The starting design was an antibody Fv directed at a DUF1488 domain-containing protein from Burkholderiales. All structures and effects described here were predicted computationally, and real binding may differ.

Target: MMAIHFPRRPGVYTINTTVAFPAQLNGFDVICEIAVEAPQDHFGASSASGPNLVAAFEANRAMIEVIAREKLPQRAPAGRCVLESADF

Starting design: VH: QVQLQESGPGLVKPSETLSLTCTVSGYSITDIYGWNWIRQPFGKGLEWMGYITYSGKIRFNPSLKNRVTISRDTSKNQFSLKLSSVTAADTAVYYCARSSFYGIIDYWGQGTTVTVSS VL: DIQMTQSPSSLSASVGDRVTITCRASQDLLDQVNWYQQKPGKAPKLLIYYADNLESGVPSRFSGSGSGTDYTFTISSLQPEDIATYFCQQNPDWSTTFGGGTKLEIK

Computed backbone of the complex, before any changes:
Amino acid sequence: MMAIHFPRRPGVYTINTTVAFPAQLNGFDVICEIAVEAPQDHFGASSASGPNLVAAFEANRAMIEVIAREKLPQRAPAGRCVLESADF
Amino acid sequence: QVQLQESGPGLVKPSETLSLTCTVSGYSITDIYGWNWIRQPFGKGLEWMGYITYSGKIRFNPSLKNRVTISRDTSKNQFSLKLSSVTAADTAVYYCARSSFYGIIDYWGQGTTVTVSS
Amino acid sequence: DIQMTQSPSSLSASVGDRVTITCRASQDLLDQVNWYQQKPGKAPKLLIYYADNLESGVPSRFSGSGSGTDYTFTISSLQPEDIATYFCQQNPDWSTTFGGGTKLEIK
């Protein structure tokens, strides 16, 4: 059984053209990211600016964290959990 | 202990291509960082030219993107800048720099002066 | 696209003075603003990140504040070694933009 938690810290736009948000898997920190295409495709982000993507992320964060929870066990061993448009 | 060192010709003729290399020690350029080129004309401000990330993603300053190429050689732990069609306006100190995943620039090379002159 | 206006462009102050430098952006930066010090002939050095976080090893007389489009850098009591040019920096379109710089001199 895996313990997965998402700390309540604001999403941050990154040099990798993603919005990053924290997760913990069994007490270990993992960086989750959502690629810019996913908020544009699924969450109504009409502009690619970092602040607009963070706004779309925060407005849909609960759903995004549900998907991240499903993907973390598979993707976290690579050191990062990156969500892309296809994951939604 | 992270060190970045710029290298390349200090003098470049107008219309030619400026070429610089940054050698990185203390960290792998495939670690989760961005690898930036930033320039500063004498007595003036800082101008970001572009970066290449740990994952190979590249971005350029929109005002320079048609003239700038950034590449890396992971086997040598180096990343490089090419700036085409240079003019006197491209005379500056050129820095390579590391940025965190979040865009914070925490390590800078000492800078190298490139002069564009006939 | 996103513009950053730093003011003043130069500043002259006495040892012990409180110094304030501002950066204003054309849109909300979500506190992703960093401040750098550049001493003459040297590369810039990070002082403040995420608007108000002091980098390790940086004296506590340096601080940052602000939110949204308006950000402020403060030296609470100016010291002689603080002679430098100060820059703010943002990256909301994944492009990095520096403010124009503030050259700080001691009277």
């Amino acid at each position: 059984m895996m313990a997965i938690h998402f700390p309540r810290r604001p999403g941050v736009y990154t040099i990798n053209t993603t919005v990053a948000f924290p997760a913990q898997l069994n007490g270990f920190d993992v960086i989750c990211e959502i690629a810019v295409e996913a908020p544009q495709d699924h969450f109504g982000a009409s502009s690619a600016s970092g602040p607009n993507l963070v706004a779309a992320f925060e407005a849909n964060r609960a759903m995004i964290e549900v998907i991240a929870r499903e993907k973390l066990p598979q993707r976290a061993p690579a050191g990062r959990c990156v969500l892309e448009s296809a994951d939604f | 202990q992270v060190q970045l060192q710029e290298s390349g010709p200090g003098l470049v003729k107008p219309s030619e291509t400026l070429s610089l290399t940054c050698t990185v020690s203390g960290y792998s350029i495939t670690d989760i960082y961005g690898w930036n080129w930033i320039r500063q004309p004498f007595g003036k401000g800082l101008e970001w030219m572009g970066y290449i990330t740990y994952s190979g993603k590249i971005r350029f300053n929109p005002s320079l993107k048609n003239r700038v190429t950034i590449s890396r050689d992971t086997s040598k732990n180096q990343f490089s800048l090419k700036l085409s069609s240079v003019t006197a306006a491209d005379t500056a100190v050129y820095y390579c720099a590391r940025s965190s995943f979040y865009g914070i620039i925490d390590y800078w090379g000492q800078g190298t002066t490139v002069t564009v002159s006939s | 696209d996103i513009q950053m206006t730093q003011s003043p462009s130069s500043l002259s102050a006495s040892v012990g003075d409180r110094v304030t430098i501002t950066c204003r952006a054309s849109q909300d930066l979500l506190d992703q603003v960093n401040w750098y010090q550049q001493k003459p002939g040297k590369a810039p050095k990070l002082l403040i990140y995420y608007a108000d976080n002091l980098e390790s090893g940086v004296p506590s007389r340096f601080s940052g504040s602000g939110s949204g489009t308006d950000y402020t850098f403060t030296i609470s009591s100016l010291q002689p070694e603080d002679i430098a040019t100060y820059f703010c920096q943002q990256n909301p379109d994944w492009s990095t933009t520096f403010g124009g710089g503030t050259k700080l001199e001691i009277k």

Numbering is sequential along each chain. HC and LC mark the antibody's heavy and light chains, and residues without a prefix belong to the target.

The Fv sat over the target segment from Val12 to Thr17, where a strand runs into a loop. HC Phe101 formed a backbone hydrogen bond with Ile15, which was also contacted by HC Tyr51 and HC Thr53. HC Tyr54 hydrogen-bonded to Asn16 and Arg80, and HC Tyr102 lay against Val12 and Thr14. The light chain covered Tyr13 and the helix beginning at Gly50 and Pro51.

## Candidate 1

By the model's reckoning, the variant with HC Thr53Val and LC Pro92Asn bound about as well as the starting design, which remained the current lead. HC Val53 packed on Ile15 as the similarly shaped threonine had, suggesting that the hydroxyl mattered little. LC Asn92 kept the backbone hydrogen bond to Gly50 and the contact with Pro51 but no longer reached Tyr13.

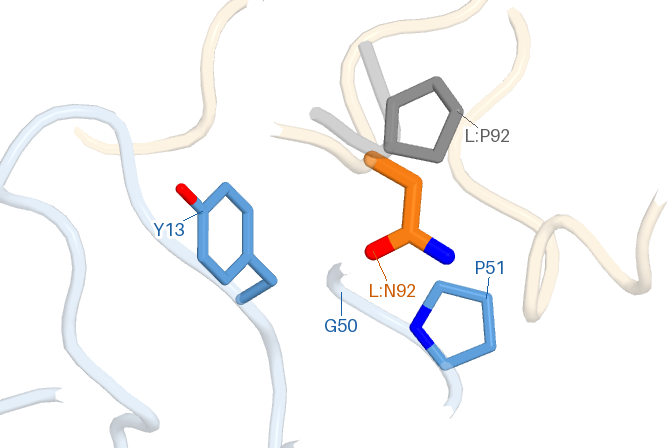
LC Pro92Asn beside Tyr13, Gly50 and Pro51, with the old side chain gray, the new one orange and target residues blue. Throughout, dashed lines are the polar contacts of just the one model drawn; the text follows the consensus of the predictions, so the two can differ.

## Candidate 2

With HC Ser100Thr and LC Pro92Val, the predicted grip on the target tightened, and both changes entered the current lead. HC Thr100 only grazed Ile15, like the serine. LC Val92 kept the packing on Pro51 but gave up the Tyr13 contact and the Gly50 hydrogen bond. The contacts therefore did not explain the gain, although β-branched residues might have steadied the two loops.

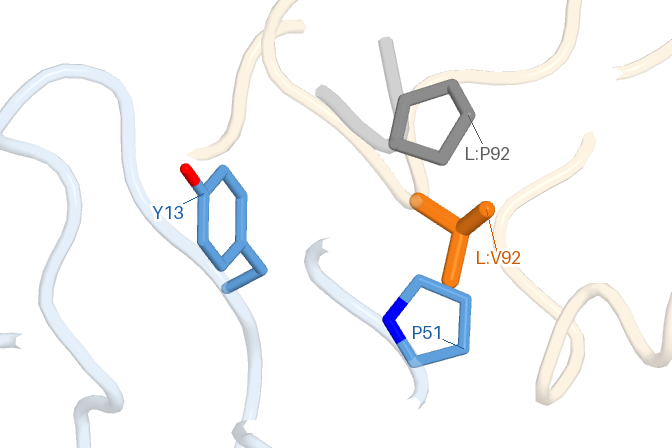
LC Pro92Val beside Tyr13 and Pro51.

## Candidate 3

Applied to the current lead, HC Ile32Glu and LC Val92Pro were predicted to be roughly binding-neutral, and neither was kept. HC Glu32 replaced nonpolar packing on Arg80 with a salt bridge, a natural match for that positive side chain. LC Pro92 restored the Gly50 hydrogen bond, while HC Thr53 lost contact with Ile15. Gains and losses may have cancelled.

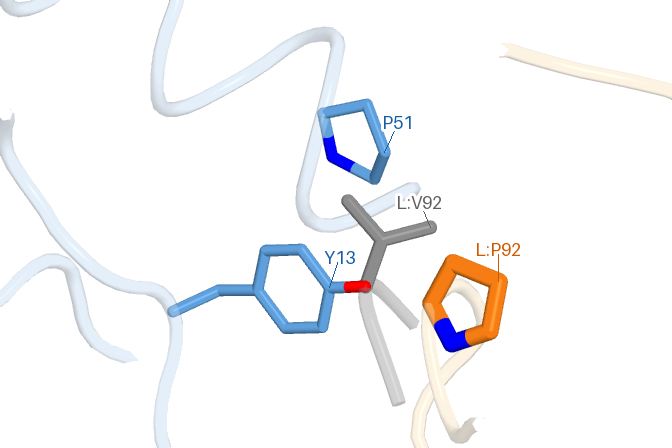
LC Val92Pro beside Tyr13 and Pro51.

## Candidate 4

The model rated the variant with HC Tyr33Phe and HC Tyr102Asn a far weaker binder than the current lead and could not place it reliably. HC Tyr33 had only brushed Ile15, whereas HC Tyr102 had covered Val12 and Thr14. A small polar asparagine would replace that ring poorly, though the two changes were not separated.

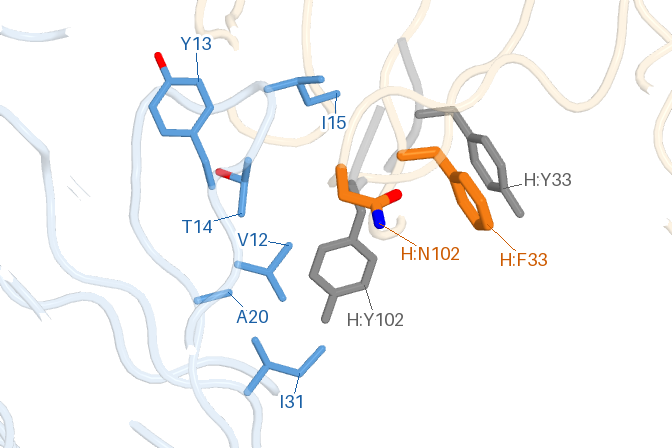
HC Tyr102Asn and HC Tyr33Phe near Val12 to Ile15, Ala20 and Ile31.

## Candidate 5

The computed grip loosened sharply with HC Tyr33Trp, HC Lys57Ser and HC Phe101Gly, and no dependable pose emerged. HC Lys57 had hydrogen-bonded to Thr17 and the Asn16 backbone, and HC Phe101 had packed on Thr14 and Glu33. Serine and glycine removed most of that reach, and glycine may also have loosened the backbone that paired with Ile15. The larger ring at HC 33 could have added crowding.

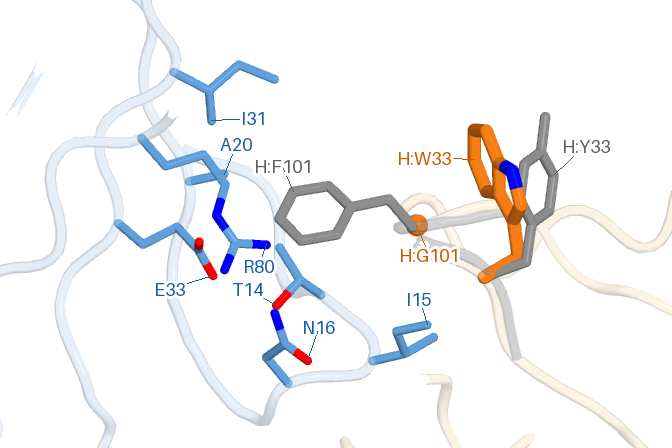
HC Phe101Gly and HC Tyr33Trp, overlaid on the earlier design's pose, near Thr14, Ile15, Glu33 and Arg80.

## Candidate 6

Together, HC Ile32Glu and HC Phe101Leu favored binding in the model, and both were carried forward. HC Glu32 again formed the salt bridge with Arg80. HC Leu101 retained the Ile15 backbone bond and the packing on Thr14 and Glu33, and also reached Ile31 and Arg80. A flexible aliphatic side chain may have fitted this patch better than a flat ring, although its effect was not isolated.

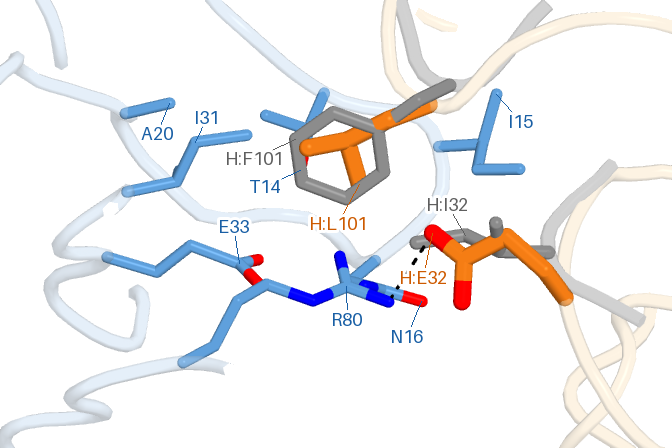
HC Phe101Leu and HC Ile32Glu near Thr14, Ile15, Ile31, Glu33 and Arg80.

## Candidate 7

By the model's estimate, the variant with HC Gly34Ala and LC Trp94Arg was a weaker binder than the current lead. The new methyl group packed on Ile15, and LC Arg94 added a Tyr13 hydrogen bond and Thr14 packing to the tryptophan's contact with Tyr13. However, HC Tyr51 lost its hydrogen bond to the Ile15 backbone, and HC Tyr54 its bond to Arg80. The local gains may have come at the cost of displacing the target.

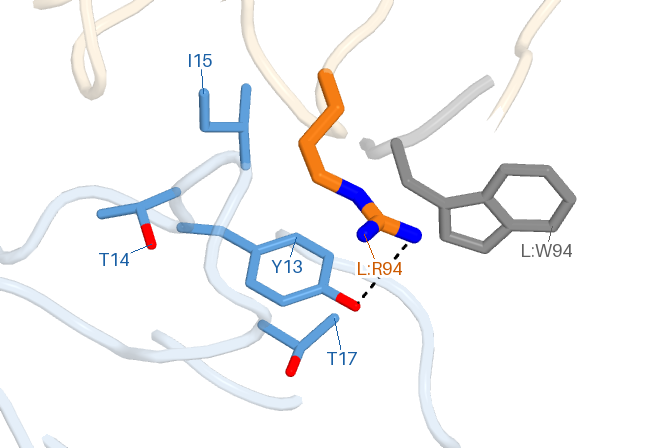
LC Trp94Arg beside Tyr13, Thr14, Ile15 and Thr17.

## Candidate 8

With HC Ser99His and LC Leu30Phe, the modelled grip slackened greatly. HC His99 lost the serine's marginal contact with Ile15, while LC Phe30 spread from Val54 onto Pro51 and Ala55. The same HC Tyr51 and HC Tyr54 hydrogen bonds disappeared as in candidate 7, suggesting that the added bulk had shifted the Fv.

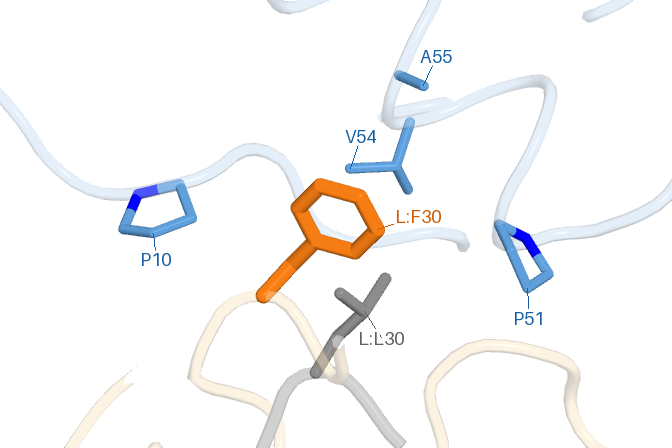
LC Leu30Phe beside Pro10, Pro51, Val54 and Ala55.

## Candidate 9

Applied together, HC Ser55Lys, LC Asn91Ser and LC Ser95Pro were predicted to favor binding, and all three joined the current lead. None of the original residues had touched the target consistently. HC Lys55 now just reached Asn16, LC Ser91 skimmed Tyr13, and LC Pro95 stayed clear. The benefit was probably indirect, perhaps through loop shape, since HC Arg59 gained a hydrogen bond to Tyr13 and LC Trp94 gained packing on Ile15.

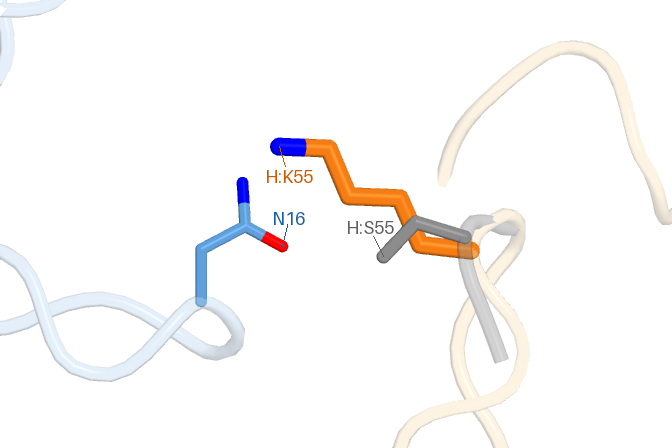
HC Ser55Lys beside Asn16.

## Candidate 10

The variant with HC Gly34Arg and LC Leu30Ile was computed to be a much weaker binder than the current lead, with no trustworthy pose. Isoleucine was a modest alteration of the leucine resting on Val54. Arginine, by contrast, put a long charged chain where glycine had lain close to the nonpolar Ile15, making it the likelier cause.

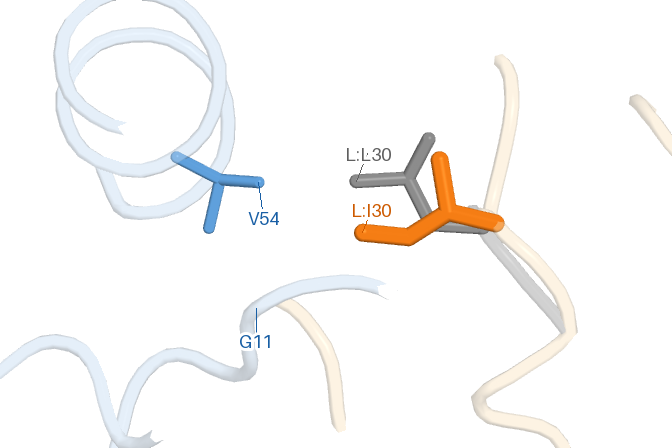
LC Leu30Ile, overlaid on the earlier design's pose, near Gly11 and Val54.

## Candidate 11

The predicted hold on the target weakened severely with HC Thr53Val, HC Arg59Tyr and HC Gly103Asp, and the model settled on no clear pose. The valine had been tolerated against Ile15 in candidate 1. Suspicion thus fell on replacing the arginine that bonded to Tyr13, or on introducing a charge at HC 103, close to Ile15.

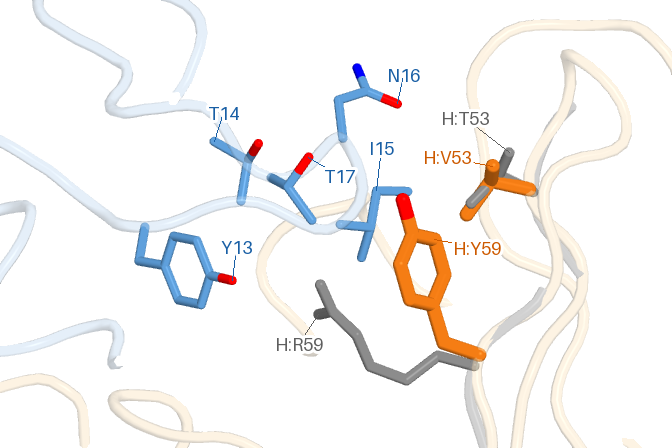
HC Arg59Tyr and HC Thr53Val, overlaid on the earlier design's pose, near Tyr13 to Thr17.

## Candidate 12

In the model, HC Tyr54Asn and HC Arg59Thr strongly disfavored binding. Neither shorter side chain kept steady contact with the target. The tyrosine's hydrogen bonds to Asn16 and Arg80 and the arginine's bond to Tyr13 were lost, as was the packing of HC Leu101 on Arg80. Polarity alone was apparently insufficient without the length to reach these partners.

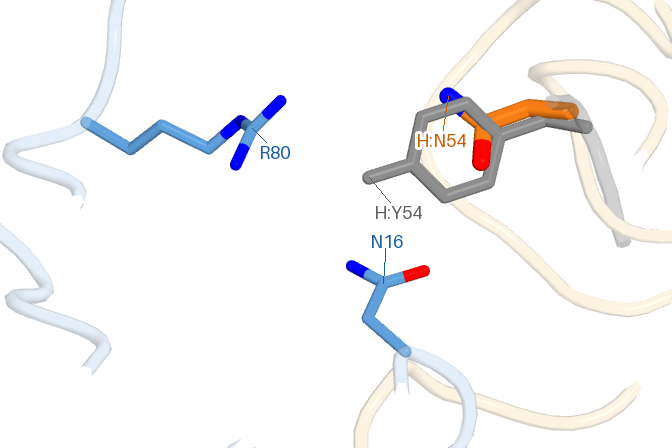
HC Tyr54Asn beside Asn16 and Arg80.

## Candidate 13

By the model's reckoning, the variant with HC Lys57Ile, HC Gly103Trp and LC Asn91's replacement, serine, changed again (LC Ser91Leu) bound more weakly than the current lead. HC Ile57 packed on Asn16 instead of Thr17, and LC Leu91 still only skimmed Tyr13. HC Trp103 packed on Thr14 and Ile15 and bonded to the Tyr13 backbone, while LC Trp94 lost Ile15. The new contacts did not account for the decline, though crowding at the former glycine was plausible.

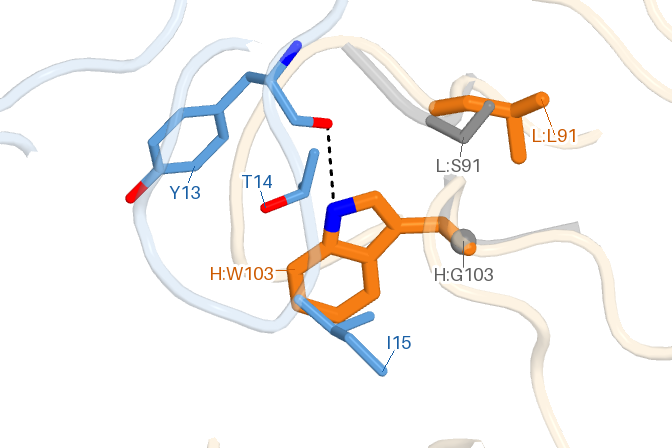
HC Gly103Trp and LC Ser91Leu beside Tyr13, Thr14 and Ile15.

## Candidate 14

The computed grip loosened markedly with HC Leu101Tyr, LC Gln27Leu and LC Val92Ile. HC Tyr101 kept the Ile15 backbone bond, extended to Asn16 and Ala20, and hydrogen-bonded to Glu33. LC Ile92 packed more fully on Pro51, which LC Leu27, like the glutamine, hardly reached. These richer contacts left the result unexplained, although it was consistent with leucine suiting HC 101 better than a ring.

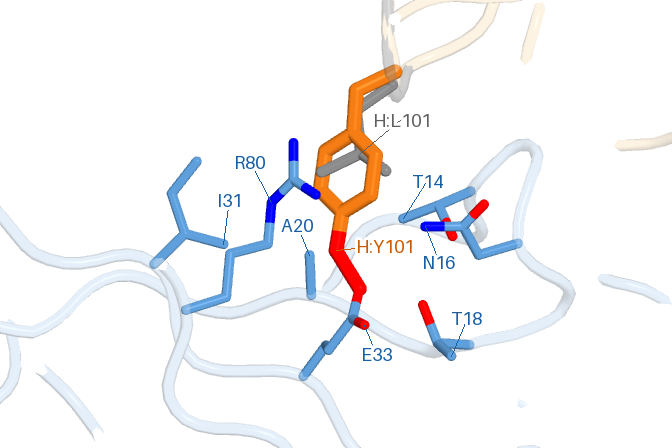
HC Leu101Tyr among Thr14, Asn16, Thr18, Ala20, Ile31, Glu33 and Arg80.

## Candidate 15

Applied to the current lead, HC Tyr54Trp and LC Val92Gln were predicted to disfavor binding. HC Trp54 packed on Ile15, Asn16 and Arg80 but lacked the tyrosine's hydrogen bonds. LC Gln92 lost the valine's light contact with Gly50 and Pro51. Read with candidate 12, this suggested that HC 54 needed both reach and a hydroxyl.

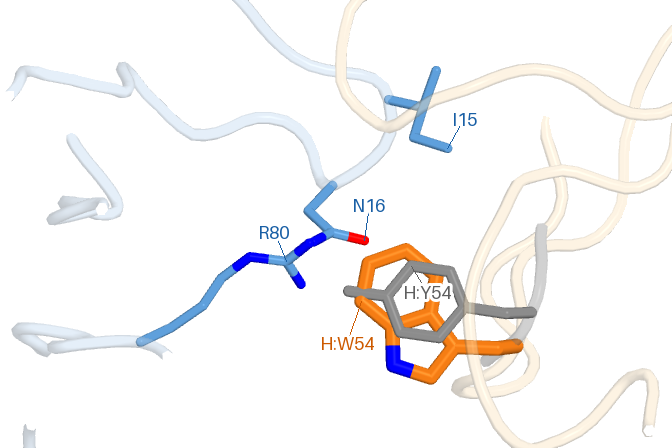
HC Tyr54Trp beside Ile15, Asn16 and Arg80.

## Candidate 16

The model judged the variant with HC Lys57Leu and LC Trp94Arg a stronger binder than the current lead, and both changes were retained. HC Leu57 packed on Asn16 instead of Thr17. LC Arg94 traded the tryptophan's packing on Tyr13 and Ile15 for hydrogen bonds to the hydroxyl-bearing Tyr13 and Thr17, while HC Arg59 released Tyr13. Unlike in candidate 7, the arginine reached Thr17 and the HC Tyr51 and HC Tyr54 bonds survived, so its value probably depended on the surrounding residues.

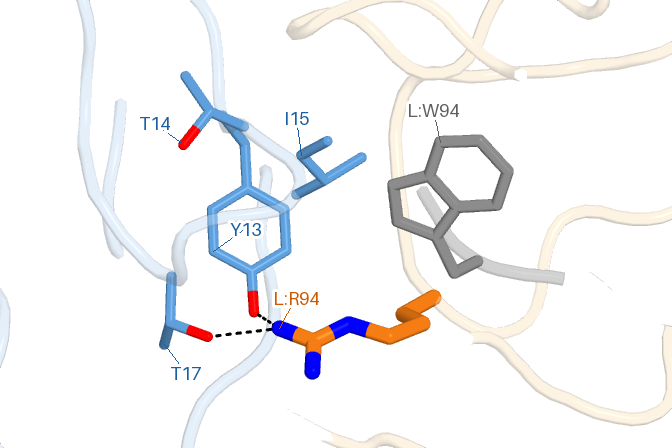
LC Trp94Arg near Tyr13, Thr14, Ile15 and Thr17.

## Candidate 17

With HC Tyr33Arg and LC Gln32Glu, the predicted grip loosened, and neither change was kept. Like their predecessors, the new residues only brushed Ile15 and Val12, respectively. HC Tyr54 and HC Leu101 both lost contact with Arg80, possibly because the added positive charge repelled it or because the tyrosine had supported the loop.

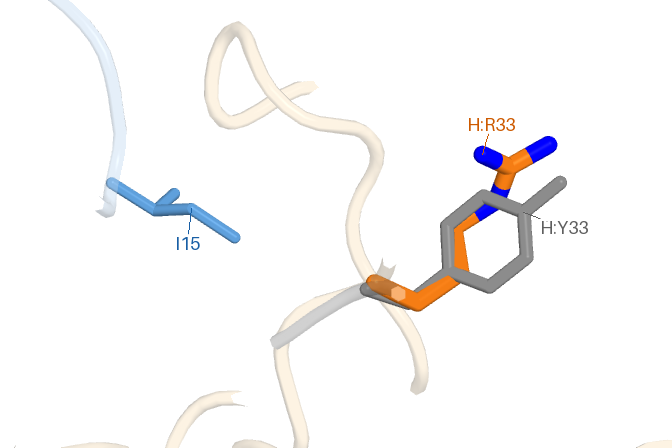
HC Tyr33Arg beside Ile15.

## Final design

Candidate 16 was the best design overall, with a confidently modelled interface and far better predicted binding than the start. It carried Ile32Glu, Ser55Lys, Lys57Leu, Ser100Thr and Phe101Leu in HC, and Asn91Ser, Pro92Val, Trp94Arg and Ser95Pro in LC.

Final sequence: VH: QVQLQESGPGLVKPSETLSLTCTVSGYSITDEYGWNWIRQPFGKGLEWMGYITYKGLIRFNPSLKNRVTISRDTSKNQFSLKLSSVTAADTAVYYCARSTLYGIIDYWGQGTTVTVSS VL: DIQMTQSPSSLSASVGDRVTITCRASQDLLDQVNWYQQKPGKAPKLLIYYADNLESGVPSRFSGSGSGTDYTFTISSLQPEDIATYFCQQSVDRPTTFGGGTKLEIK

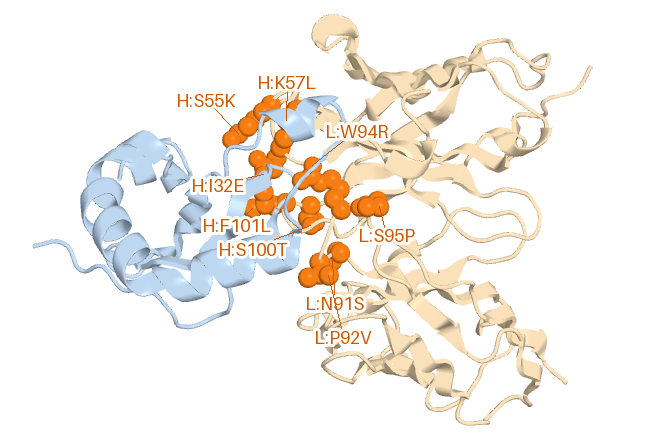
The whole final complex, with the target pale blue, the binder pale orange and side chains that differ from the start as orange spheres.

## What the predictions favored

The predictions favored a binder anchored on the segment from Val12 to Thr17 and on Arg80. Ile15 took backbone hydrogen bonds from HC Tyr51 and HC Leu101, with packing from HC Tyr51 and HC Thr53. Arg80 was best served by an acid at HC 32, a tyrosine at HC 54 that also bonded to Asn16, and a medium-sized aliphatic residue at HC 101. HC Tyr102 covered Val12, and HC Leu57 lay against Asn16. Long hydrogen-bond donors suited Tyr13 and Thr17, with LC Arg94 bonding to both and HC Arg59 to Thr17. LC Asp93 met the stretch from Ser49 to Pro51.

The predictions argued against replacing HC Tyr33, enlarging the glycines at HC 34 and HC 103, or shortening the side chains at HC 54, 59 and 102, although each was tested only alongside other changes. Extra packing was no guarantee of better predicted binding, particularly when the hydrogen bonds to the Ile15 backbone or Arg80 were lost.